A helical surface that mixes charged side chains with small hydrophobic patches poses a chemical problem: a binder must cover the patches without stranding charges away from water. Here the surface belongs to an RND transporter from Achromobacter pulmonis, possibly a single domain of it, and the binder is a nanobody. All structures and binding effects described here are computed, not measured.

Target sequence: MNALYAVDQIDLVRAQKRAYEAEKLRNERWLTAGEGNRTDVLETQARFDLALAQEIEARDGLDVALQALAALVGREVRAQDLDPLGRGFVVAPLEPGDFAY

Starting nanobody: QVQLVESGGGVVQAGGSLRLSCAASGSTLSNYVAAWYRQAPGNVRRLVAAIGRSGRYTNYEDSVRGRFTISRDNAENTVSLQMNSLKPEDTAIYYCNVFPSLLGPGSDEDSWGQGTQVTVSS

In silico complex, binder last:
């Protein structure tokens, strides 16, 4: 898995989660004000919950990619280290870094 | 700190096309996630499309998938939304938004444009 691909996935889910969170809050306010309905609130809650689960999954994917990269380079790699490595530093299943052991 | 200016809105017949553009100043967009939102009258602002910092990965709201294309040009510091096969329900104010990528600046502060009106008449 490419670590930069994982970052891009987290970023896209963050955009989606931000949008659903804002919509959820507004629908809850509308319901409290008597202008909305419970179906809209439940629907936006479900979409927000799905986006949150997707973010967790994407962050787990980043952790896996960083572990594979650490095995390849022989030292711990943190997410903040990726920017200096961003020009095509790619973690794919590699011979010594396969992390079989 | 990033300032955004949208352009390209207007009135168009159903089935037509428009291209929205968002120009950034004050900082480069290379480490920002970019998105287009829209707000129809009486409704909340909703995500239309998002694009990652590299421009390689995108996501779209279901109702626009296959009709709209988000793109970015980091050298020109712009984000664009090509809107094809426009329908009356696409009528809204469209807003450009950027926020830092996970690898971007440490601030979680986002920036918004002032919006550009798109009106699709039948």
């Amino acid at each position: 898995m490419n670590a930069l691909y994982a970052v891009d996935q987290i970023d896209l889910v963050r955009a989606q989660k931000r949008a659903y969170e804002a919509e959820k809050l507004r629908n809850e306010r509308w319901l409290t004000a008597g202008e909305g309905n419970r179906t809209d609130v439940l629907e936006t809650q479900a979409r927000f919950d799905l986006a949150l689960a997707q973010e967790i999954e994407a962050r787990d994917g980043l952790d896996v990619a960083l572990q594979a990269l650490a095995a390849l380079v022989g030292r711990e790699v943190r997410a903040q280290d990726l920017d200096p490595l961003g020009r095509g530093f790619v973690v794919a299943p590699l011979e010594p870094g396969d992390f079989a052991y | 700190q990033v300032q955004l200016v949208e352009s390209g809105g207007g009135v168009v017949q159903a089935g037509g096309s428009l291209r929205l553009s968002c120009a950034a100043s004050g900082s480069t967009l290379s480490n920002y996630v970019a998105a287009w939102y829209r707000q129809a009258p009486g409704n909340v602002r909703r995500l239309v499309a998002a694009i990652g910092r590299s421009g390689r990965y995108t996501n779209y709201e279901d109702s626009v998938r296959g009709r709209f294309t988000i793109s970015r040009d980091n050298a020109e510091n712009t984000v664009s939304l090509q809107m094809n096969s426009l329908k009356p329900e696409d009528t809204a104010i469209y807003y450009c938004n950027v926020f830092p990528s996970l690898l971007g600046p440490g601030s979680d502060e986002d920036s918004w444009g002032q919006g550009t009106q798109v009106t699709v008449s039948s």

## Trial 1: D110E

In the binder's CDR3 loop, D110 packs against target R18 and forms a salt bridge with it. What does lengthening it to glutamate do?

The change is predicted to be beneficial and is carried forward. E110 keeps both interactions, so the contacts do not explain the gain, though longer reach may ease the bridge's geometry.

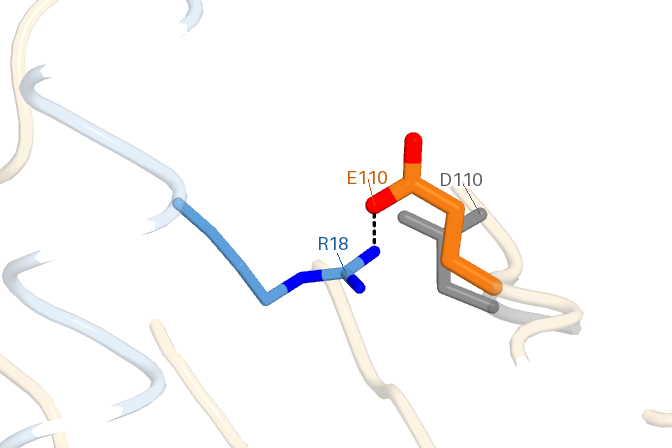
D110E beside target R18, with the old side chain gray, the new one orange and target residues blue. The close-ups each come from a single predicted structure, whose polar contacts are dashed; the text counts only contacts that most of the models share.

## Trial 2: L102N

CDR3 residue L102 lies against target V7 and I10 and makes a backbone hydrogen bond to target D11. How does asparagine fare here?

Predicted binding is far weaker, and no reliable pose emerges. A polar amide probably cannot replace leucine on this hydrophobic patch.

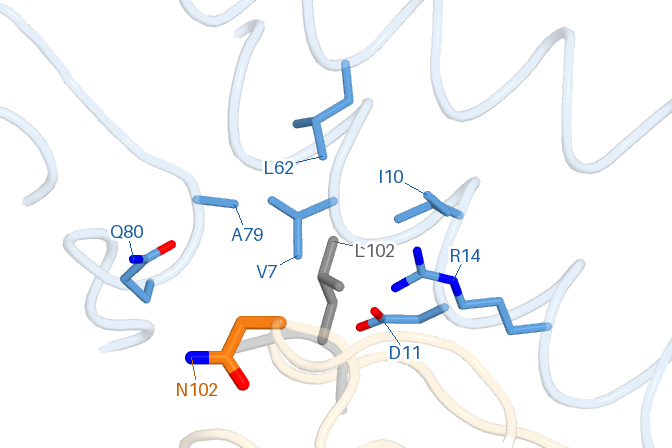
L102N with target V7, I10, D11 and R14.

## Trial 3: V33E

V33, in CDR1, rests against target D11. What happens when it becomes glutamate?

The variant is far inferior by the score, and its placement is uncertain. The likely cause is a larger, negative side chain pressed toward the target's aspartate.

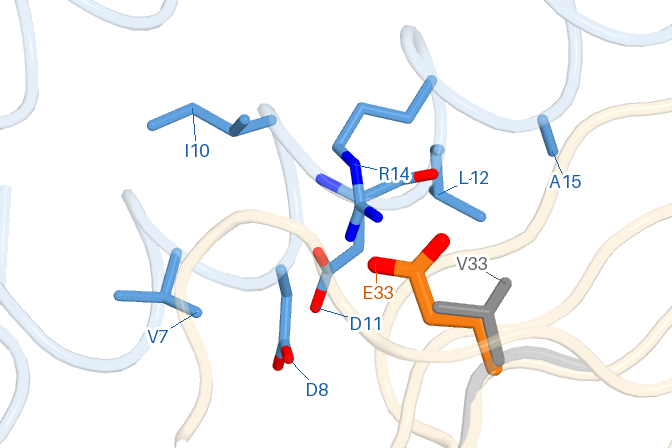
V33E laid onto the earlier pose, near target D8, D11 and R14.

## Trial 4: Y57S

In CDR2, Y57 covers target Y5 and D8. What follows from trading its ring for a small serine?

The change is predicted to be neutral and is not kept. The binder takes a different pose, with S57 against target R59 and hydrogen bonds, one involving backbone, to target D60. These contacts may offset those lost.

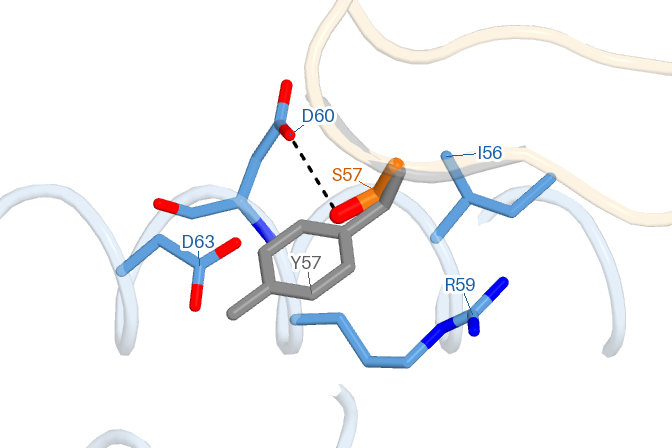
Y57S with the old binder laid onto the new pose, near target R59 and D60.

## Trial 5: L103Q

In the running best, CDR3 residue L103 contacts target V7, A79 and L82. How does glutamine compare?

It is predicted to weaken binding greatly, leaving no dependable pose. All three partners are nonpolar, so they probably offer an amide little in return for the water it sheds.

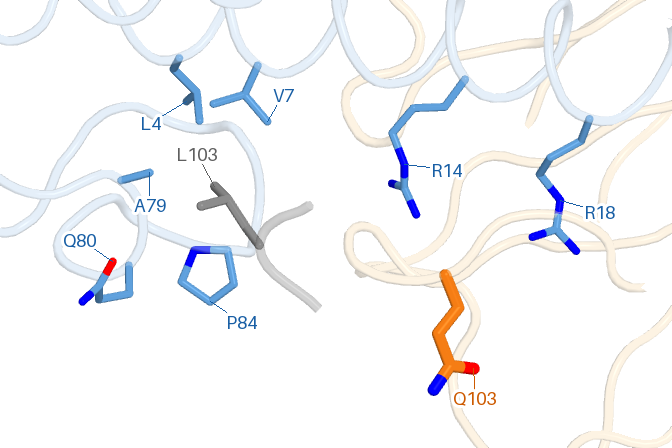
L103Q laid onto the earlier pose, near target V7, A79 and Q80.

## Trial 6: Y57K

Binder Y57 still sits on target Y5 and the acidic D8. What does a positive lysine do here?

Predicted binding is weaker. The pose shifts, and K57 lies against target R59, D60 and D63, with a backbone hydrogen bond to D60. Repulsion from R59 may count against this arrangement.

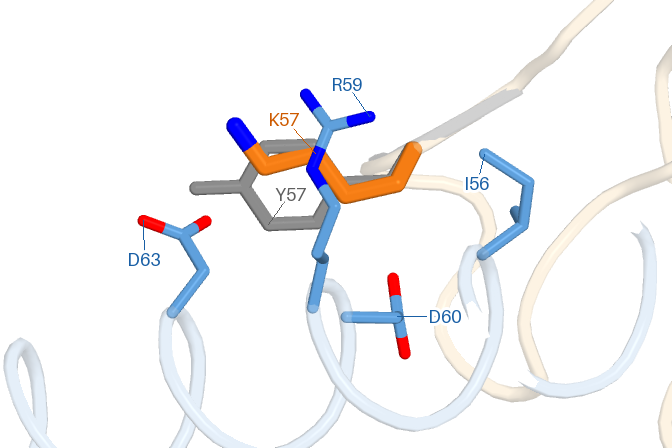
Y57K with the old binder laid onto the new pose, near target R59, D60 and D63.

## Trial 7: L103E

What if binder L103, packed against target V7, A79 and L82, becomes glutamate?

The design is far inferior by the score and cannot be placed with confidence. As with glutamine, a polar group seems ill suited to these neighbors, and burying a charge is generally costly.

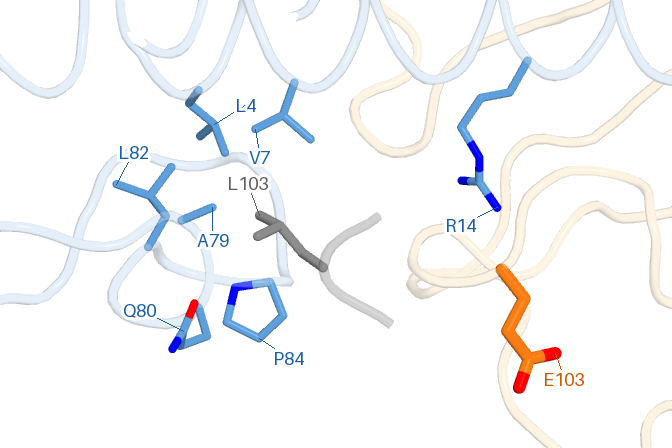
L103E laid onto the earlier pose, near target V7, A79 and L82.

## Trial 8: I51Y

I51, in CDR2, only grazes target L12. What comes of a larger tyrosine?

The change is predicted to be strongly deleterious, with no trustworthy pose. So slight a contact does not explain this; perhaps the ring disturbs the nanobody's own packing beneath the loop.

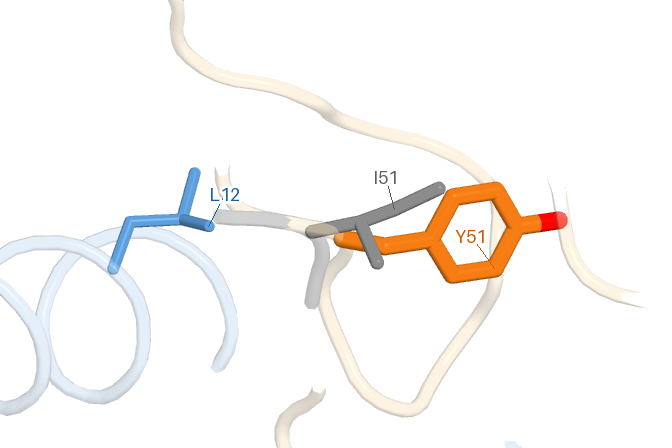
I51Y with target L12.

## Trial 9: L102P

Binder L102 covers target V7 and I10 and has a backbone hydrogen bond to target D11. How does proline perform in its place?

Predicted binding is much weaker, and the pose is unresolved. Proline has less reach, lacks a backbone NH and constrains the loop, so it may compromise both packing and hydrogen bonding.

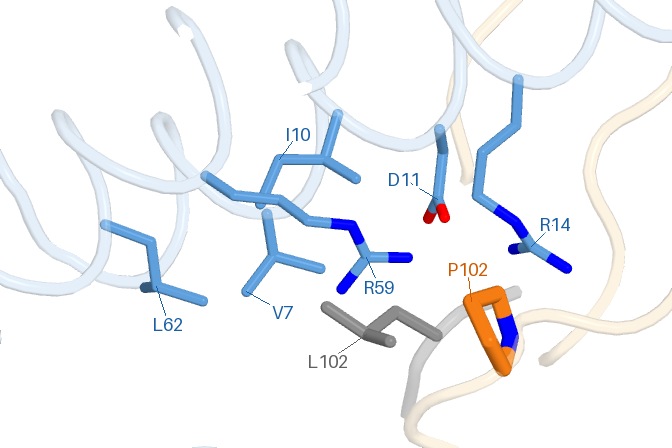
L102P laid onto the earlier pose, near target V7, I10 and D11.

## Trial 10: Y57L

What happens when binder Y57, lying on target Y5 and D8, becomes an aliphatic leucine?

The change is predicted to strengthen binding and joins D110E in the running best. L57 keeps both partners and adds target Q9 and L12, although binder E110 loses its packing against target R18. The branched side chain probably fits this stretch of helix better than a flat ring.

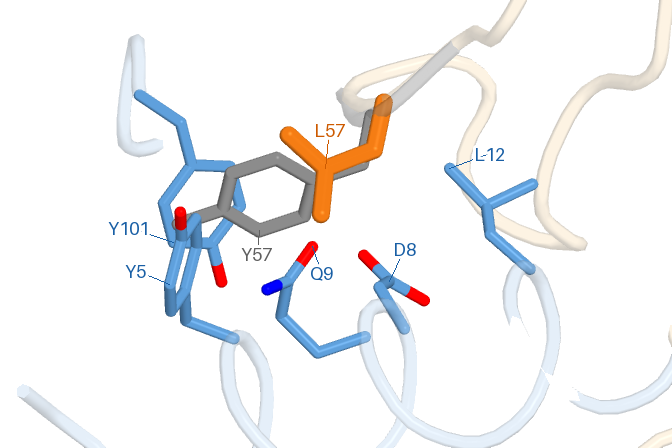
Y57L with target Y5, D8, Q9 and L12.

## Trial 11: R53Y

CDR2 residue R53 touches target P84 and hydrogen-bonds to its backbone. What does tyrosine do there?

Predicted binding is about the same, so R53 stays. Y53 preserves both interactions and also meets target D8, while binder L103 gains contact with target P84. Either side chain can apparently fill this role, and added contacts need not bring a gain.

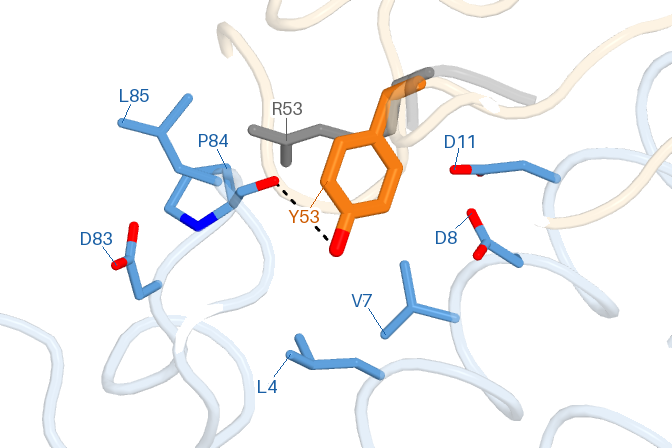
R53Y with target D8 and P84.

## Trial 12: L57A

Binder L57 now spans target Y5, D8, Q9 and L12. What is the effect of trimming it to alanine?

The variant is inferior by the score. In an altered pose, A57 meets target I56, R59 and D60, with a backbone hydrogen bond to D60. Serine and lysine also shift the pose, suggesting that a bulky, uncharged side chain helps hold the original one.

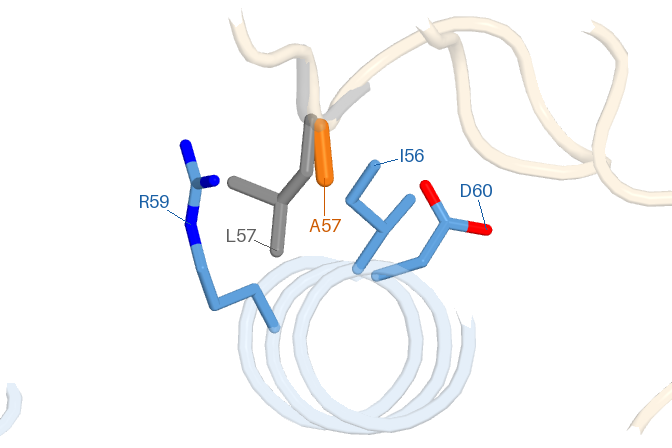
L57A with the old binder laid onto the new pose, near target I56, R59 and D60.

## Trial 13: T58R

T58, in CDR2, makes glancing contact with target L12. How does a long, charged arginine fare?

It is predicted to be neutral and is not adopted. Binder R58 likewise only brushes L12, so this position probably contributes little to the interface.

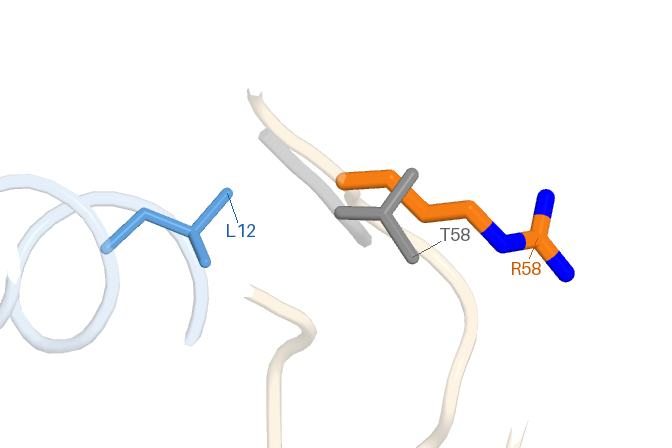
T58R with target L12.

## Trial 14: S101W

CDR3 residue S101 hydrogen-bonds to target D11. What does tryptophan bring?

Predicted binding is far weaker, with no convincing pose. The change removes the bonding hydroxyl and probably forces a large ring into a space suited to serine.

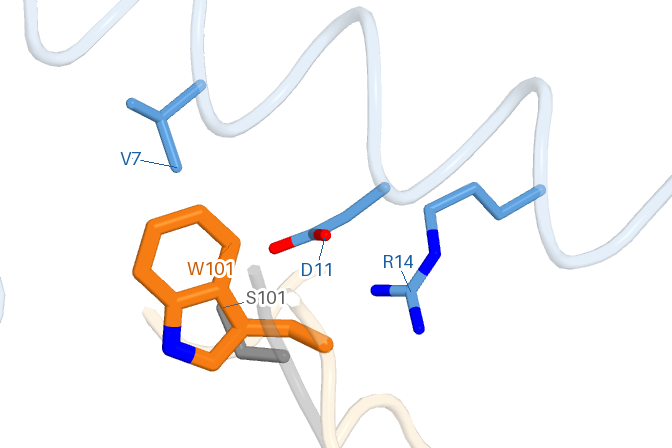
S101W laid onto the earlier pose, near target V7, D11 and R14.

## Trial 15: F99E

F99, in CDR3, lies across target R14, A15 and R18. What happens with glutamate beside these arginines?

The score is about level, and F99 remains. E99 keeps the A15 contact and forms a salt bridge with R18. Binder V44 gains contact with target N27, but binder P100 loses its backbone hydrogen bond to target R14. Gains and losses plausibly cancel.

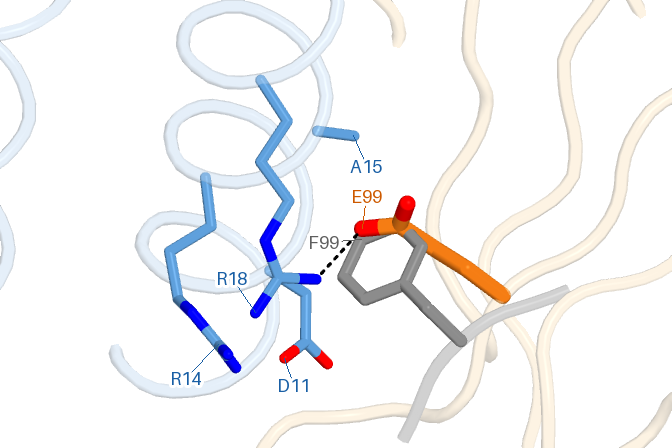
F99E with target R14, A15 and R18.

## Trial 16: S54N

In CDR2, S54 hydrogen-bonds to target D8. How does asparagine compare?

The change is predicted to be neutral and is left behind. N54 keeps the bond, which may be why little changes. New contacts elsewhere bring no clear benefit: binder R53 forms a salt bridge with target D8, and binder V44 and L103 reach target N27 and P84, respectively.

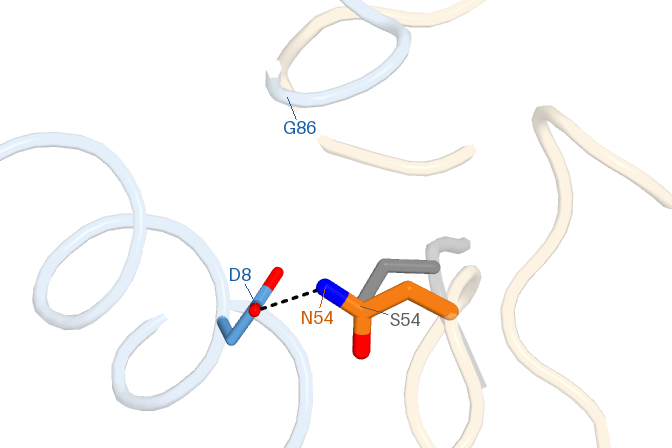
S54N with target D8 and G86.

## Trial 17: L102N with L57 present

Binder L102 retains its packing with target V7 and I10 and its backbone bond to target D11. What does asparagine do now that the running best carries Y57L?

Again it is predicted to be strongly deleterious. N102 merely skims target R14, although binder R53 gains a backbone hydrogen bond to target D11. Lost hydrophobic packing is the likely cause in both backgrounds.

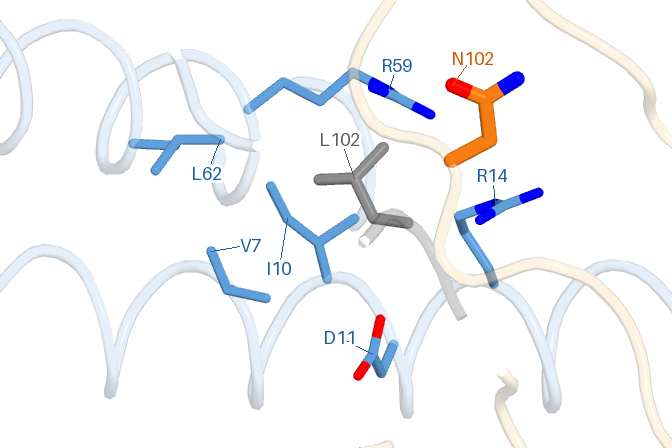
L102N with target V7, I10, D11 and R14.

## Trial 18: S54R

What if binder S54, hydrogen-bonded to target D8, becomes arginine?

Predicted binding is stronger, and the change enters the running best. R54 forms a salt bridge with D8 and packs against target L4. Charge and reach together probably supply what serine and asparagine cannot.

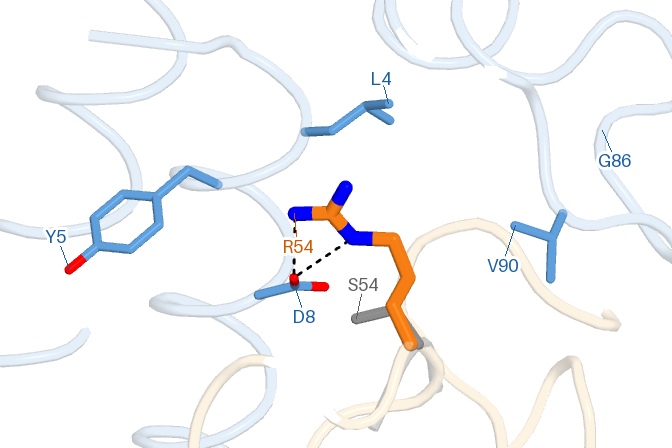
S54R with target L4, Y5 and D8.

## Trial 19: V33D

Binder V33 still rests on target D11. How does aspartate, close to valine in size, fare?

It is predicted to weaken binding sharply, and no reliable pose is found. Since both acids fare badly, charge repulsion from D11 is a likelier explanation than length alone.

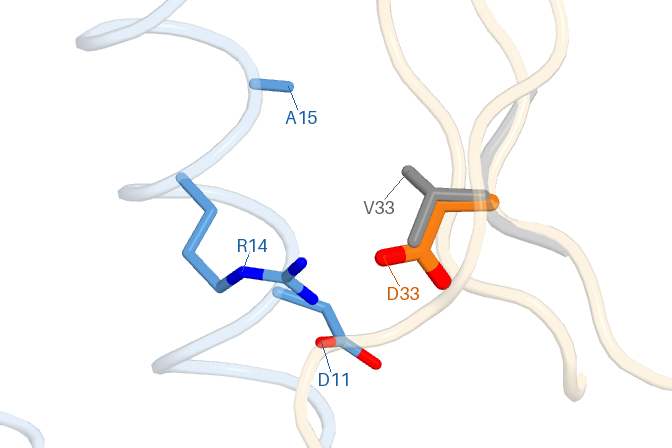
V33D laid onto the earlier pose, near target D11, R14 and A15.

## What this target wants

The overall best design carries S54R, Y57L and D110E. It is far superior to the start by the score, and its interface is predicted with moderate confidence.

Final nanobody: QVQLVESGGGVVQAGGSLRLSCAASGSTLSNYVAAWYRQAPGNVRRLVAAIGRRGRLTNYEDSVRGRFTISRDNAENTVSLQMNSLKPEDTAIYYCNVFPSLLGPGSDEESWGQGTQVTVSS

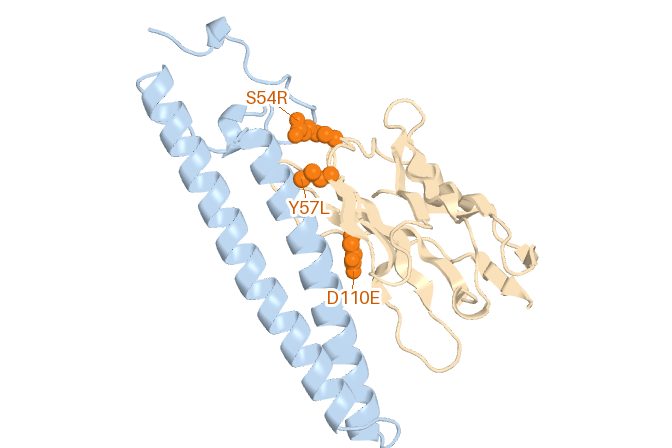
The final complex, with the target pale blue, the binder pale orange and the side chains that differ from the start as orange spheres.

The predictions favor a CDR3 with hydrophobic L102 and L103 over target V7, I10 and A79, a small hydrogen-bonding S101 at target D11, and E110 paired with target R18. In CDR2 they favor a long, positive R54 beside target D8 and an aliphatic L57 along target Y5, D8, Q9 and L12. Binder positions 53, 58 and 99 tolerate the alternatives tried. Framework residues Y37 and V44 through L47 also meet the target but remain untested.

The predictions disfavor acids at binder position 33, tyrosine at 51, alanine or lysine at 57, tryptophan at 101, proline at 102, and polar replacements for either CDR3 leucine.